# A Nanobody Against a Four-Helix Bundle

How can a small binder hold a surface where exposed hydrocarbon is mixed with charges of both signs? That was the problem posed by our site on a four-helix bundle protein from a Candidatus Amesbacteria bacterium. Its nonpolar side chains and loop backbone lay among glutamates and arginines, and burying a charge without a partner is costly.

The target sequence: MVNRYEDLEIYQISVEIAIEVYKLTKRFPKEETYGIVDQLKRAVTSIGANMAEGFGRFYYKDKLVFFYHSRGSLFEVQHFLEISYRIGYITEEEKTNLFSKLNNLSVKLNNFISSIGKQGT

The starting nanobody: QVQLQESGGGLVQPGGSLRLSCAASGSTFNDFAMGWYRQTPGNQRELVATIRNNGGTVYADSLKGRFTISRENAENTVYLQMNSLKPEDTAIYYCKYVRIDDSGTIYEYWGQGTQVTVSS

The two are predicted to dock like this:
Amino acid sequence: MVNRYEDLEIYQISVEIAIEVYKLTKRFPKEETYGIVDQLKRAVTSIGANMAEGFGRFYYKDKLVFFYHSRGSLFEVQHFLEISYRIGYITEEEKTNLFSKLNNLSVKLNNFISSIGKQGT
Amino acid sequence: QVQLQESGGGLVQPGGSLRLSCAASGSTFNDFAMGWYRQTPGNQRELVATIRNNGGTVYADSLKGRFTISRENAENTVYLQMNSLKPEDTAIYYCKYVRIDDSGTIYEYWGQGTQVTVSS
Repeated sequence: MVNRYEDLEIYQISVEIAIEVYKLTKRFPKEETYGIVDQLKRAVTSIGANMAEGFGRFYYKDKLVFFYHSRGSLFEVQHFLEISYRIGYITEEEKTNLFSKLNNLSVKLNNFISSIGKQGT
Repeated sequence: QVQLQESGGGLVQPGGSLRLSCAASGSTFNDFAMGWYRQTPGNQRELVATIRNNGGTVYADSLKGRFTISRENAENTVYLQMNSLKPEDTAIYYCKYVRIDDSGTIYEYWGQGTQVTVSS
């Protein structure tokens, strides 16, 4: 049983990924600060932020809404990483490494969502 | 449709320098970025450097300041100055041109490649 949202494995992984994205975007051109850099940072920090909010909700159906939003933000990060690769801001290796971490998080998040669904019905 | 003409490759000794150039022609409207990639047999193309239409640059971390990308927008030409060349820099170097139209569609164009060989 997990008593605090920061003890969730999915939350810890989301923070690790966010830090990597923050580091990766430092080399992006300055004109992207309010463009794709802003979009990446917003999406990647929203993964964990939605987990924390869902954890704090009392009713299981309310929890699920936020964990679904977390999953949506995960896909949005993948979208912007693909764009970043295609326009020449990141290497293929950097994209595939982050996609691997995001895919692992996606599997764990889906399992967590399923466990909440069992409790709430 | 965009055509890319690469030049400047060749054989050089370790520690030497080369300057690659690539000129884009054809439908070059909505210019976004030009860049250089390199590839060795059996491996993926890896980013070397990208330069935006407004001059912003991105470099792969592995270059550590040995390579400089620049562009001449009036001629749609990108350059890669390669200094302190090492045998591991041996590869086919490809020019890439990127344009993004008003609908947000990304178009990527590749050159035929130019060989760079760093050998004693």

All structures and binding outcomes here were predicted by computer, and none was measured. Residues are numbered sequentially along each chain, without an antibody numbering scheme. Substitutions were always in the nanobody, and each variant was compared with the parent, the best design up to that point.

## The CDR loops and the end of a target helix

We began with G56->I in CDR2, where the glycine had only grazed target P29 and E31. The variant underperformed in silico. It yielded no reliable pose, so we could not tell why the extra bulk was unwelcome here.

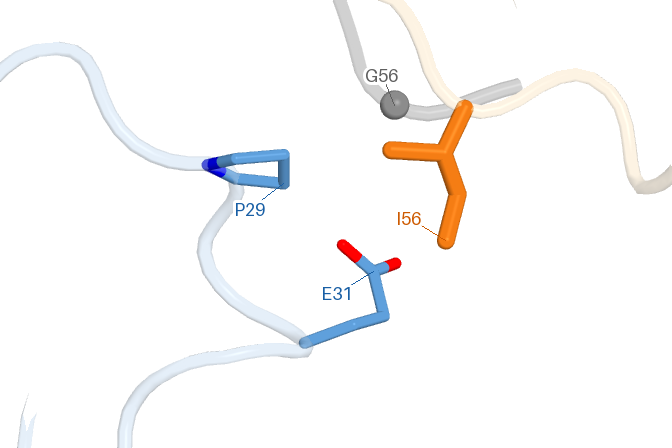
G56->I beside target P29 and E31, with the old side chain gray, the new one orange and target residues blue. Dashes in these pictures mark polar contacts in a single prediction; only those that persist from model to model count as bonds in the text.

Next came F32->I + G56->S + V98->Q. F32, in CDR1, had rested on target I87, while G56 and the CDR3 residue V98 had brushed the target, the latter at R86. This combination fell far behind in the prediction, with no dependable placement. Losing the broad aromatic face may have mattered, though the three effects could not be separated.

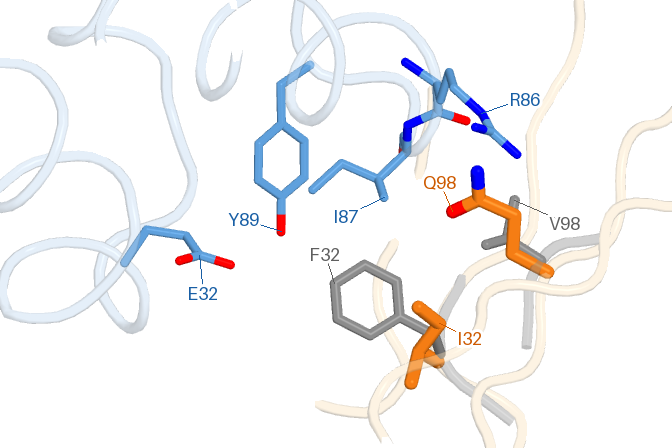
F32->I and V98->Q laid onto the parent's pose, near target E32, R86, I87 and Y89.

K96->R altered a CDR3 lysine that hydrogen-bonded to the backbone of target R86. Although it kept the charge, it was predicted to be strongly deleterious, and the pose became uncertain. Perhaps a broad, flat guanidinium could not fit where lysine's compact tip reached the backbone.

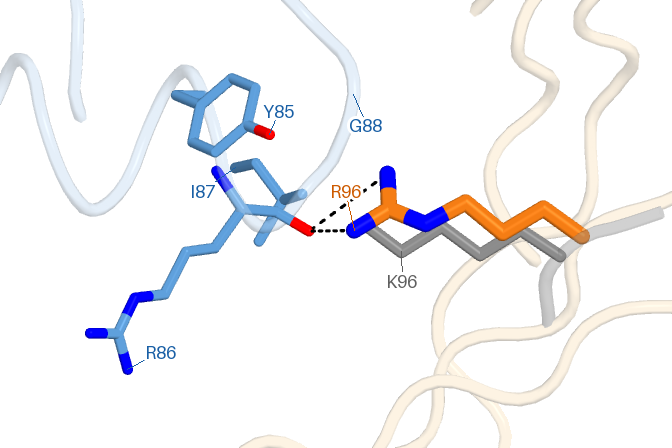
K96->R beside target Y85, R86, I87 and G88.

T57->G + K96->E + E108->Y changed that lysine again, along with the CDR3 glutamate that formed a salt bridge with target R86 and a CDR2 threonine that skimmed target R27 and P29. The variant underperformed badly in silico and had no trustworthy pose. It had given up two polar links to R86 together, a plausible cause.

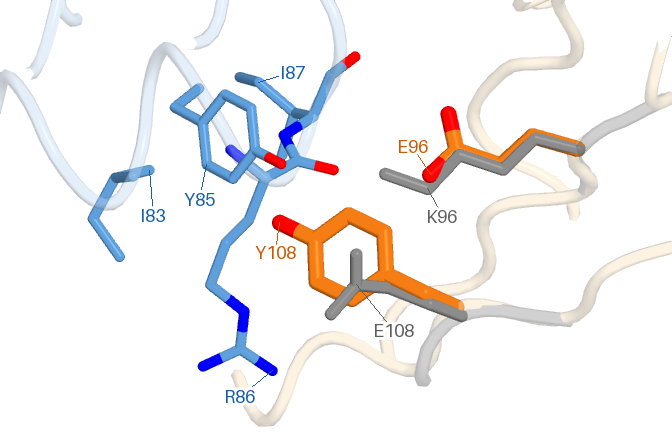
E108->Y and K96->E laid onto the parent's pose, near target I83, Y85, R86 and I87.

## CDR2 and the acidic patch

N54->D replaced an asparagine that hydrogen-bonded to target E31. It came out ahead in the prediction and became the parent. D54 lay against E31, bringing like charges together. Nearby, binder R52 gained contact with target P29 but lost its salt bridge to E31 and its packing on Y89. These contacts did not explain the gain.

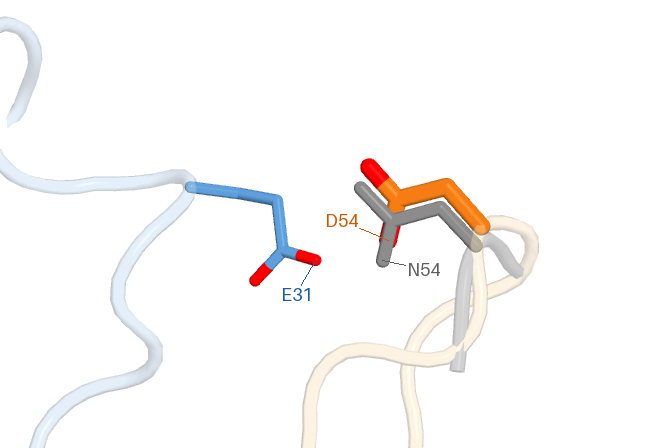
N54->D next to target E31.

On that parent, we looked at F32->L + T50->A + R52->K. F32 had covered target I87, and T50 had hydrogen-bonded to the backbone of target G88. R52 had touched target P29, paired with E32 and hydrogen-bonded to Y89. The prediction put this variant far behind, without a credible pose. Conservative as the substitutions looked, they removed a ring, a hydroxyl and a guanidinium, any of which might have been needed.

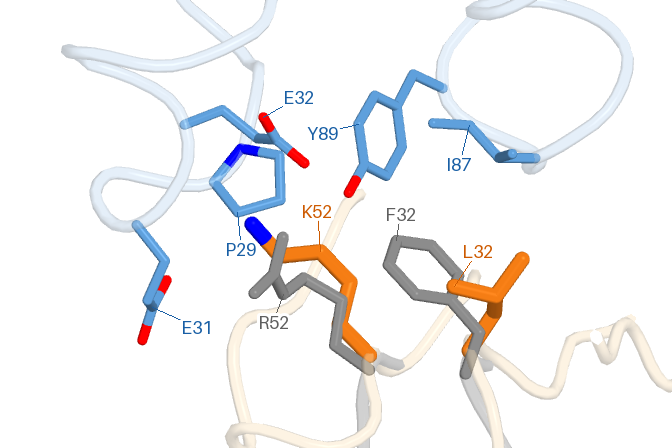
R52->K and F32->L laid onto the parent's pose, near target P29, E31, E32, I87 and Y89.

D54->Y + G56->L + E108->D changed the aspartate against target E31, the glycine near P29 and the glutamate lying along R86. The set was predicted to be highly deleterious. In a shifted pose, Y54 hydrogen-bonded to target E32, L56 covered P29, E31 and E32, and D108 kept the salt bridge. Binder F32 and I100 reached target I83, and I106 reached E82. However, T50 lost its hold on target G88, and R52 left P29. The new contacts apparently did not repay the losses.

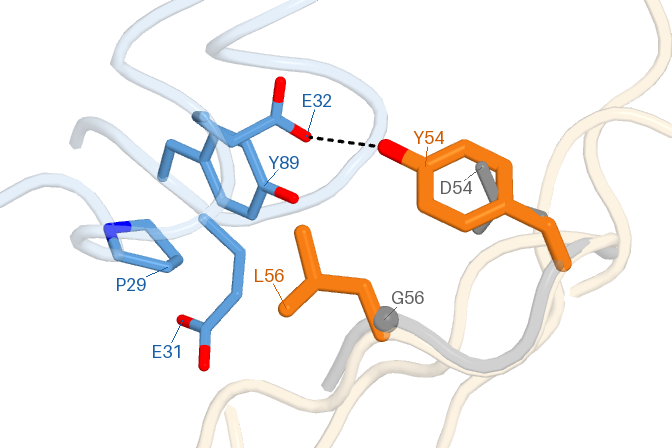
G56->L and D54->Y near target P29, E31, E32 and Y89, with the old binder laid onto the new pose.

## Around the target's R86 and the G88 loop

In T50->A + T57->F + I106->V, the original residues had respectively bonded to the backbone of target G88, grazed R27 and P29, and met R86 through packing and a backbone hydrogen bond. The variant underperformed by a wide margin in silico, and its placement was unresolved. Removing the T50 hydroxyl was again a suspect, but that change was never tested alone.

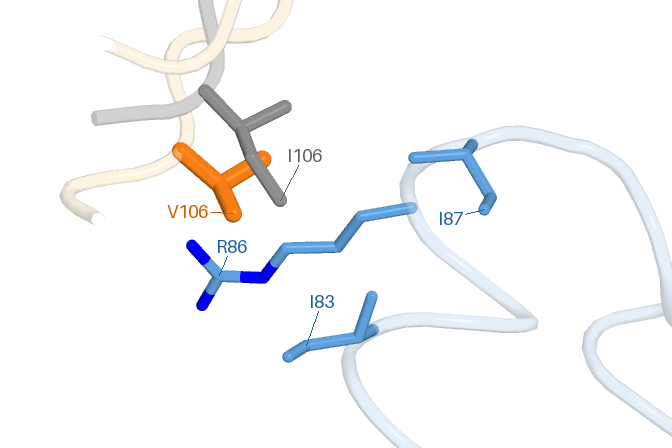
I106->V beside target I83, R86 and I87.

G56->I + T105->D + E108->S involved the glycine near target P29 and E31, a CDR3 threonine with no lasting contact, and the salt-bridge partner of target R86. It came out far behind in the prediction, with no convincing pose. Serine could not supply the lost charge, which may have added to the cost seen earlier with isoleucine at 56.

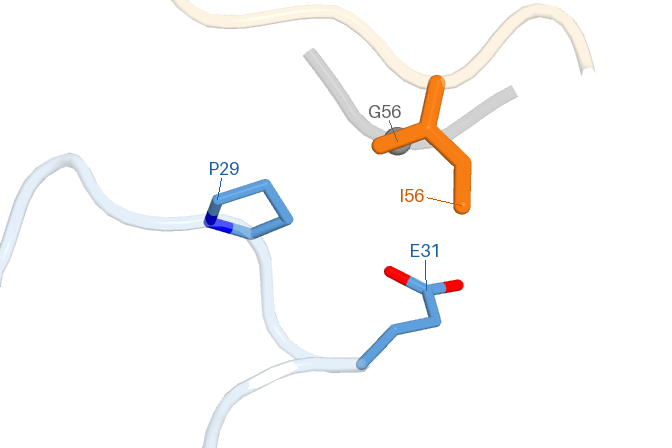
G56->I beside target P29 and E31.

V58->Q changed a single CDR2 valine nestled against target R27, P29 and Y89. This was predicted to be very deleterious, and no reliable complex emerged. A flexible amide was probably a poor match for the proline and tyrosine rings.

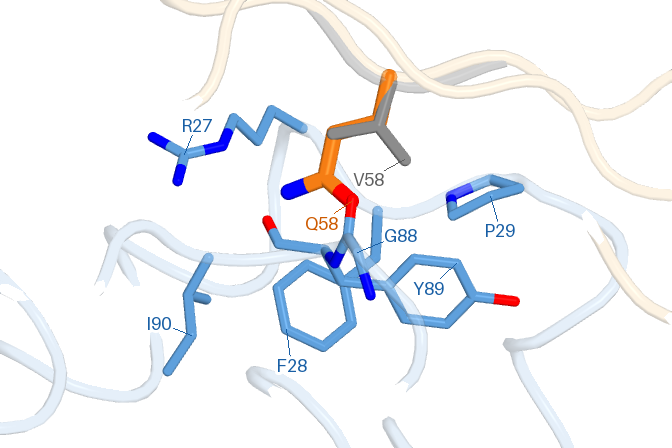
V58->Q laid onto the parent's pose, among target R27, F28, P29, G88, Y89 and I90.

With K96->I, we returned to the lysine bonded to the backbone of target R86. The variant fell well behind in the prediction and could not be placed with confidence. Isoleucine's side chain cannot donate a hydrogen bond. Given the arginine result, the position seemed to need both a donor and the right shape.

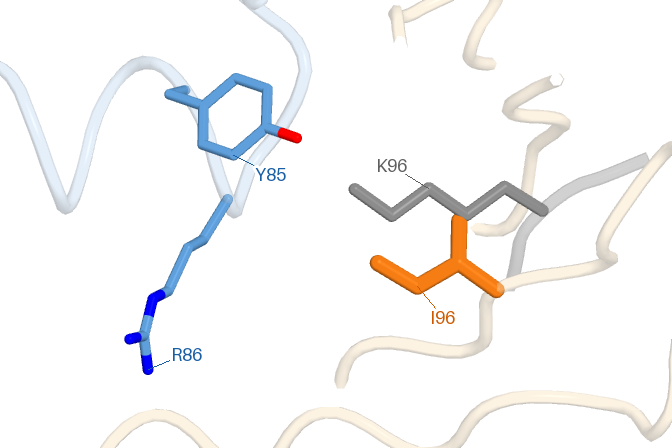
K96->I beside target Y85 and R86.

R52->S + T57->M + E108->R altered the partners of target E32 and R86, plus the threonine at the edge of R27 and P29. It heavily underperformed in silico, leaving the pose in doubt. The likely trouble was that it removed both salt bridges and put a positive charge near R86.

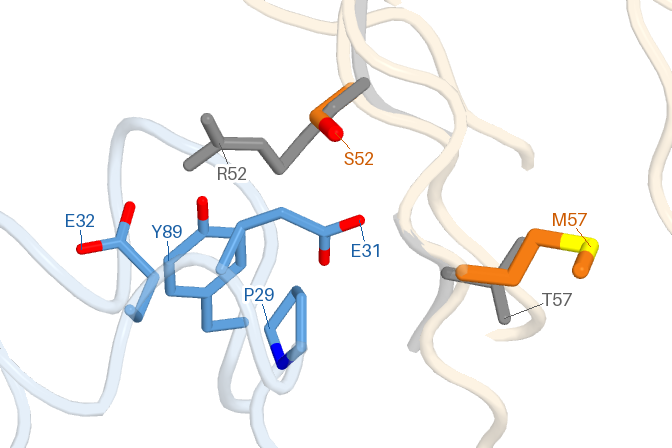
R52->S and T57->M laid onto the parent's pose, near target P29, E31, E32 and Y89.

F32->Y + Y59->F + K96->R changed the ring on target I87, a CDR2 tyrosine that just reached R27, and the lysine at the R86 backbone. The prediction placed it far behind, again without a firm pose. K96->R had been costly alone, so this told us little about the aromatic swaps.

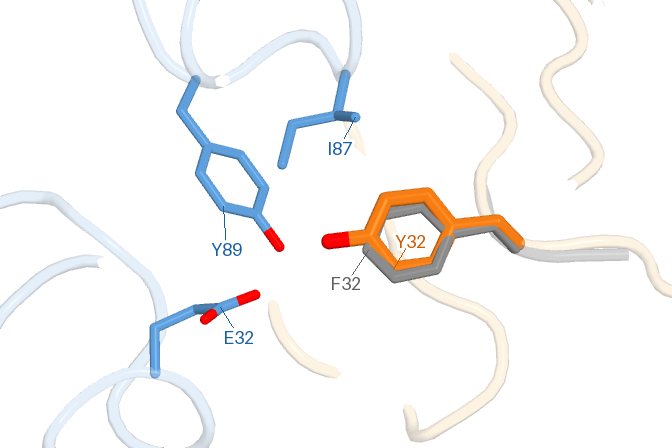
F32->Y laid onto the parent's pose, near target E32, I87 and Y89.

## The P29 and Y89 surface and the CDR3 flank

D54->N + G56->I + V58->H restored the asparagine where aspartate had met target E31, enlarged the glycine near P29, and replaced the valine on R27, P29 and Y89. The variant outperformed the parent in silico and took its place.

The pose shifted. N54 made no steady contact, while I56 lay across target P29, E31 and E32. H58 packed against P29 and Y89 and hydrogen-bonded to the G88 backbone. Binder T50 moved its hydrogen bond from target G88 to the I87 backbone, F32 gained I83, A33 gained I87, and R52 left P29.

This sequence differed from the lone G56->I variant only by V58->H, so histidine made the difference when isoleucine was present. Its ring probably offered a flat packing face that glutamine lacked, while also satisfying the loop backbone.

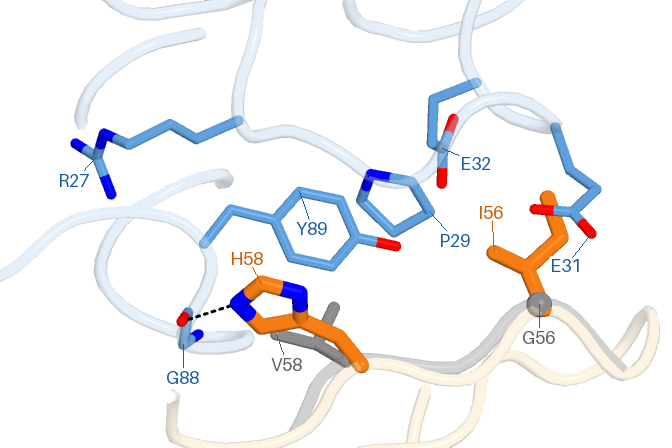
V58->H and G56->I near target R27, P29, E31, E32, G88 and Y89, with the old binder laid onto the new pose.

From there came I56->L + K96->F + I106->Q. I56 had covered target P29 and the two glutamates, K96 had bonded to the R86 backbone, and I106 had spanned H79, E82, I83 and R86. The combination was predicted to be severely deleterious, with no settled pose. Losing the lysine may have been enough, although making 106 polar could also have hurt.

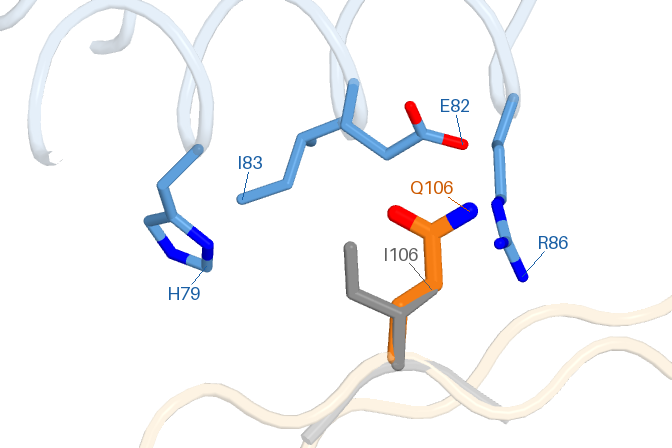
I106->Q laid onto the parent's pose, near target H79, E82, I83 and R86.

I56->K put a positive charge in place of the isoleucine on target P29, E31 and E32. It came out a long way behind in the prediction and gave no secure pose. Despite the neighboring acids, compact nonpolar packing seemed to suit this parent better than a flexible, charged chain.

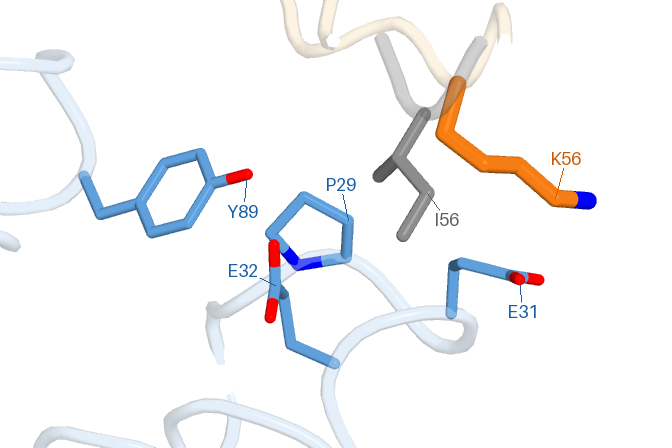
I56->K beside target P29, E31, E32 and Y89.

## What this target wants

The best design was the D54->N + G56->I + V58->H variant, which differed from the start only by G56->I + V58->H. It far outperformed the start in silico, although its predicted interface carried only moderate confidence.

Its sequence: QVQLQESGGGLVQPGGSLRLSCAASGSTFNDFAMGWYRQTPGNQRELVATIRNNGITHYADSLKGRFTISRENAENTVYLQMNSLKPEDTAIYYCKYVRIDDSGTIYEYWGQGTQVTVSS

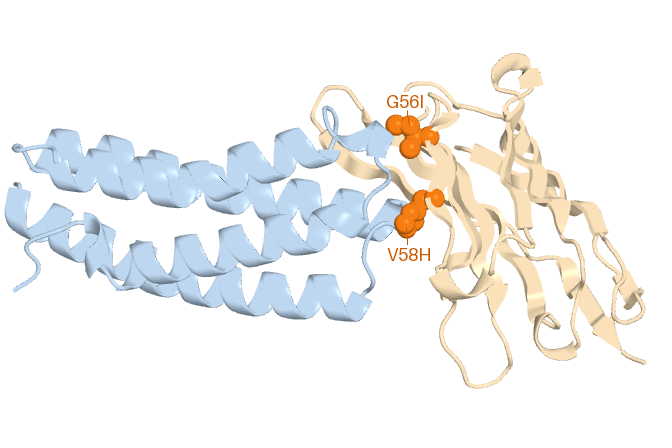
The whole final complex, with the target pale blue, the binder pale orange and side chains that differ from the start as orange spheres.

The predictions favored nonpolar cover for target I83 and I87, supplied by binder F32, A33, I100 and I106, with L47 against G88. They also favored hydrogen bonds to three consecutive stretches of target backbone: binder K96 to R86, T50 to I87 and H58 to G88. Over the target's P29 loop, the preferred pairing was isoleucine at 56 with histidine at 58, while R52 answered the charge of target E32.

The clearest things to avoid, as predicted, were replacing K96, even with arginine, putting glutamine at 58 or lysine at 56, and adding isoleucine at 56 while valine remained at 58. Changes to binder F32, T50, R52, I106 and E108 fared poorly too, but only ever came in combinations, so their individual importance remained less certain.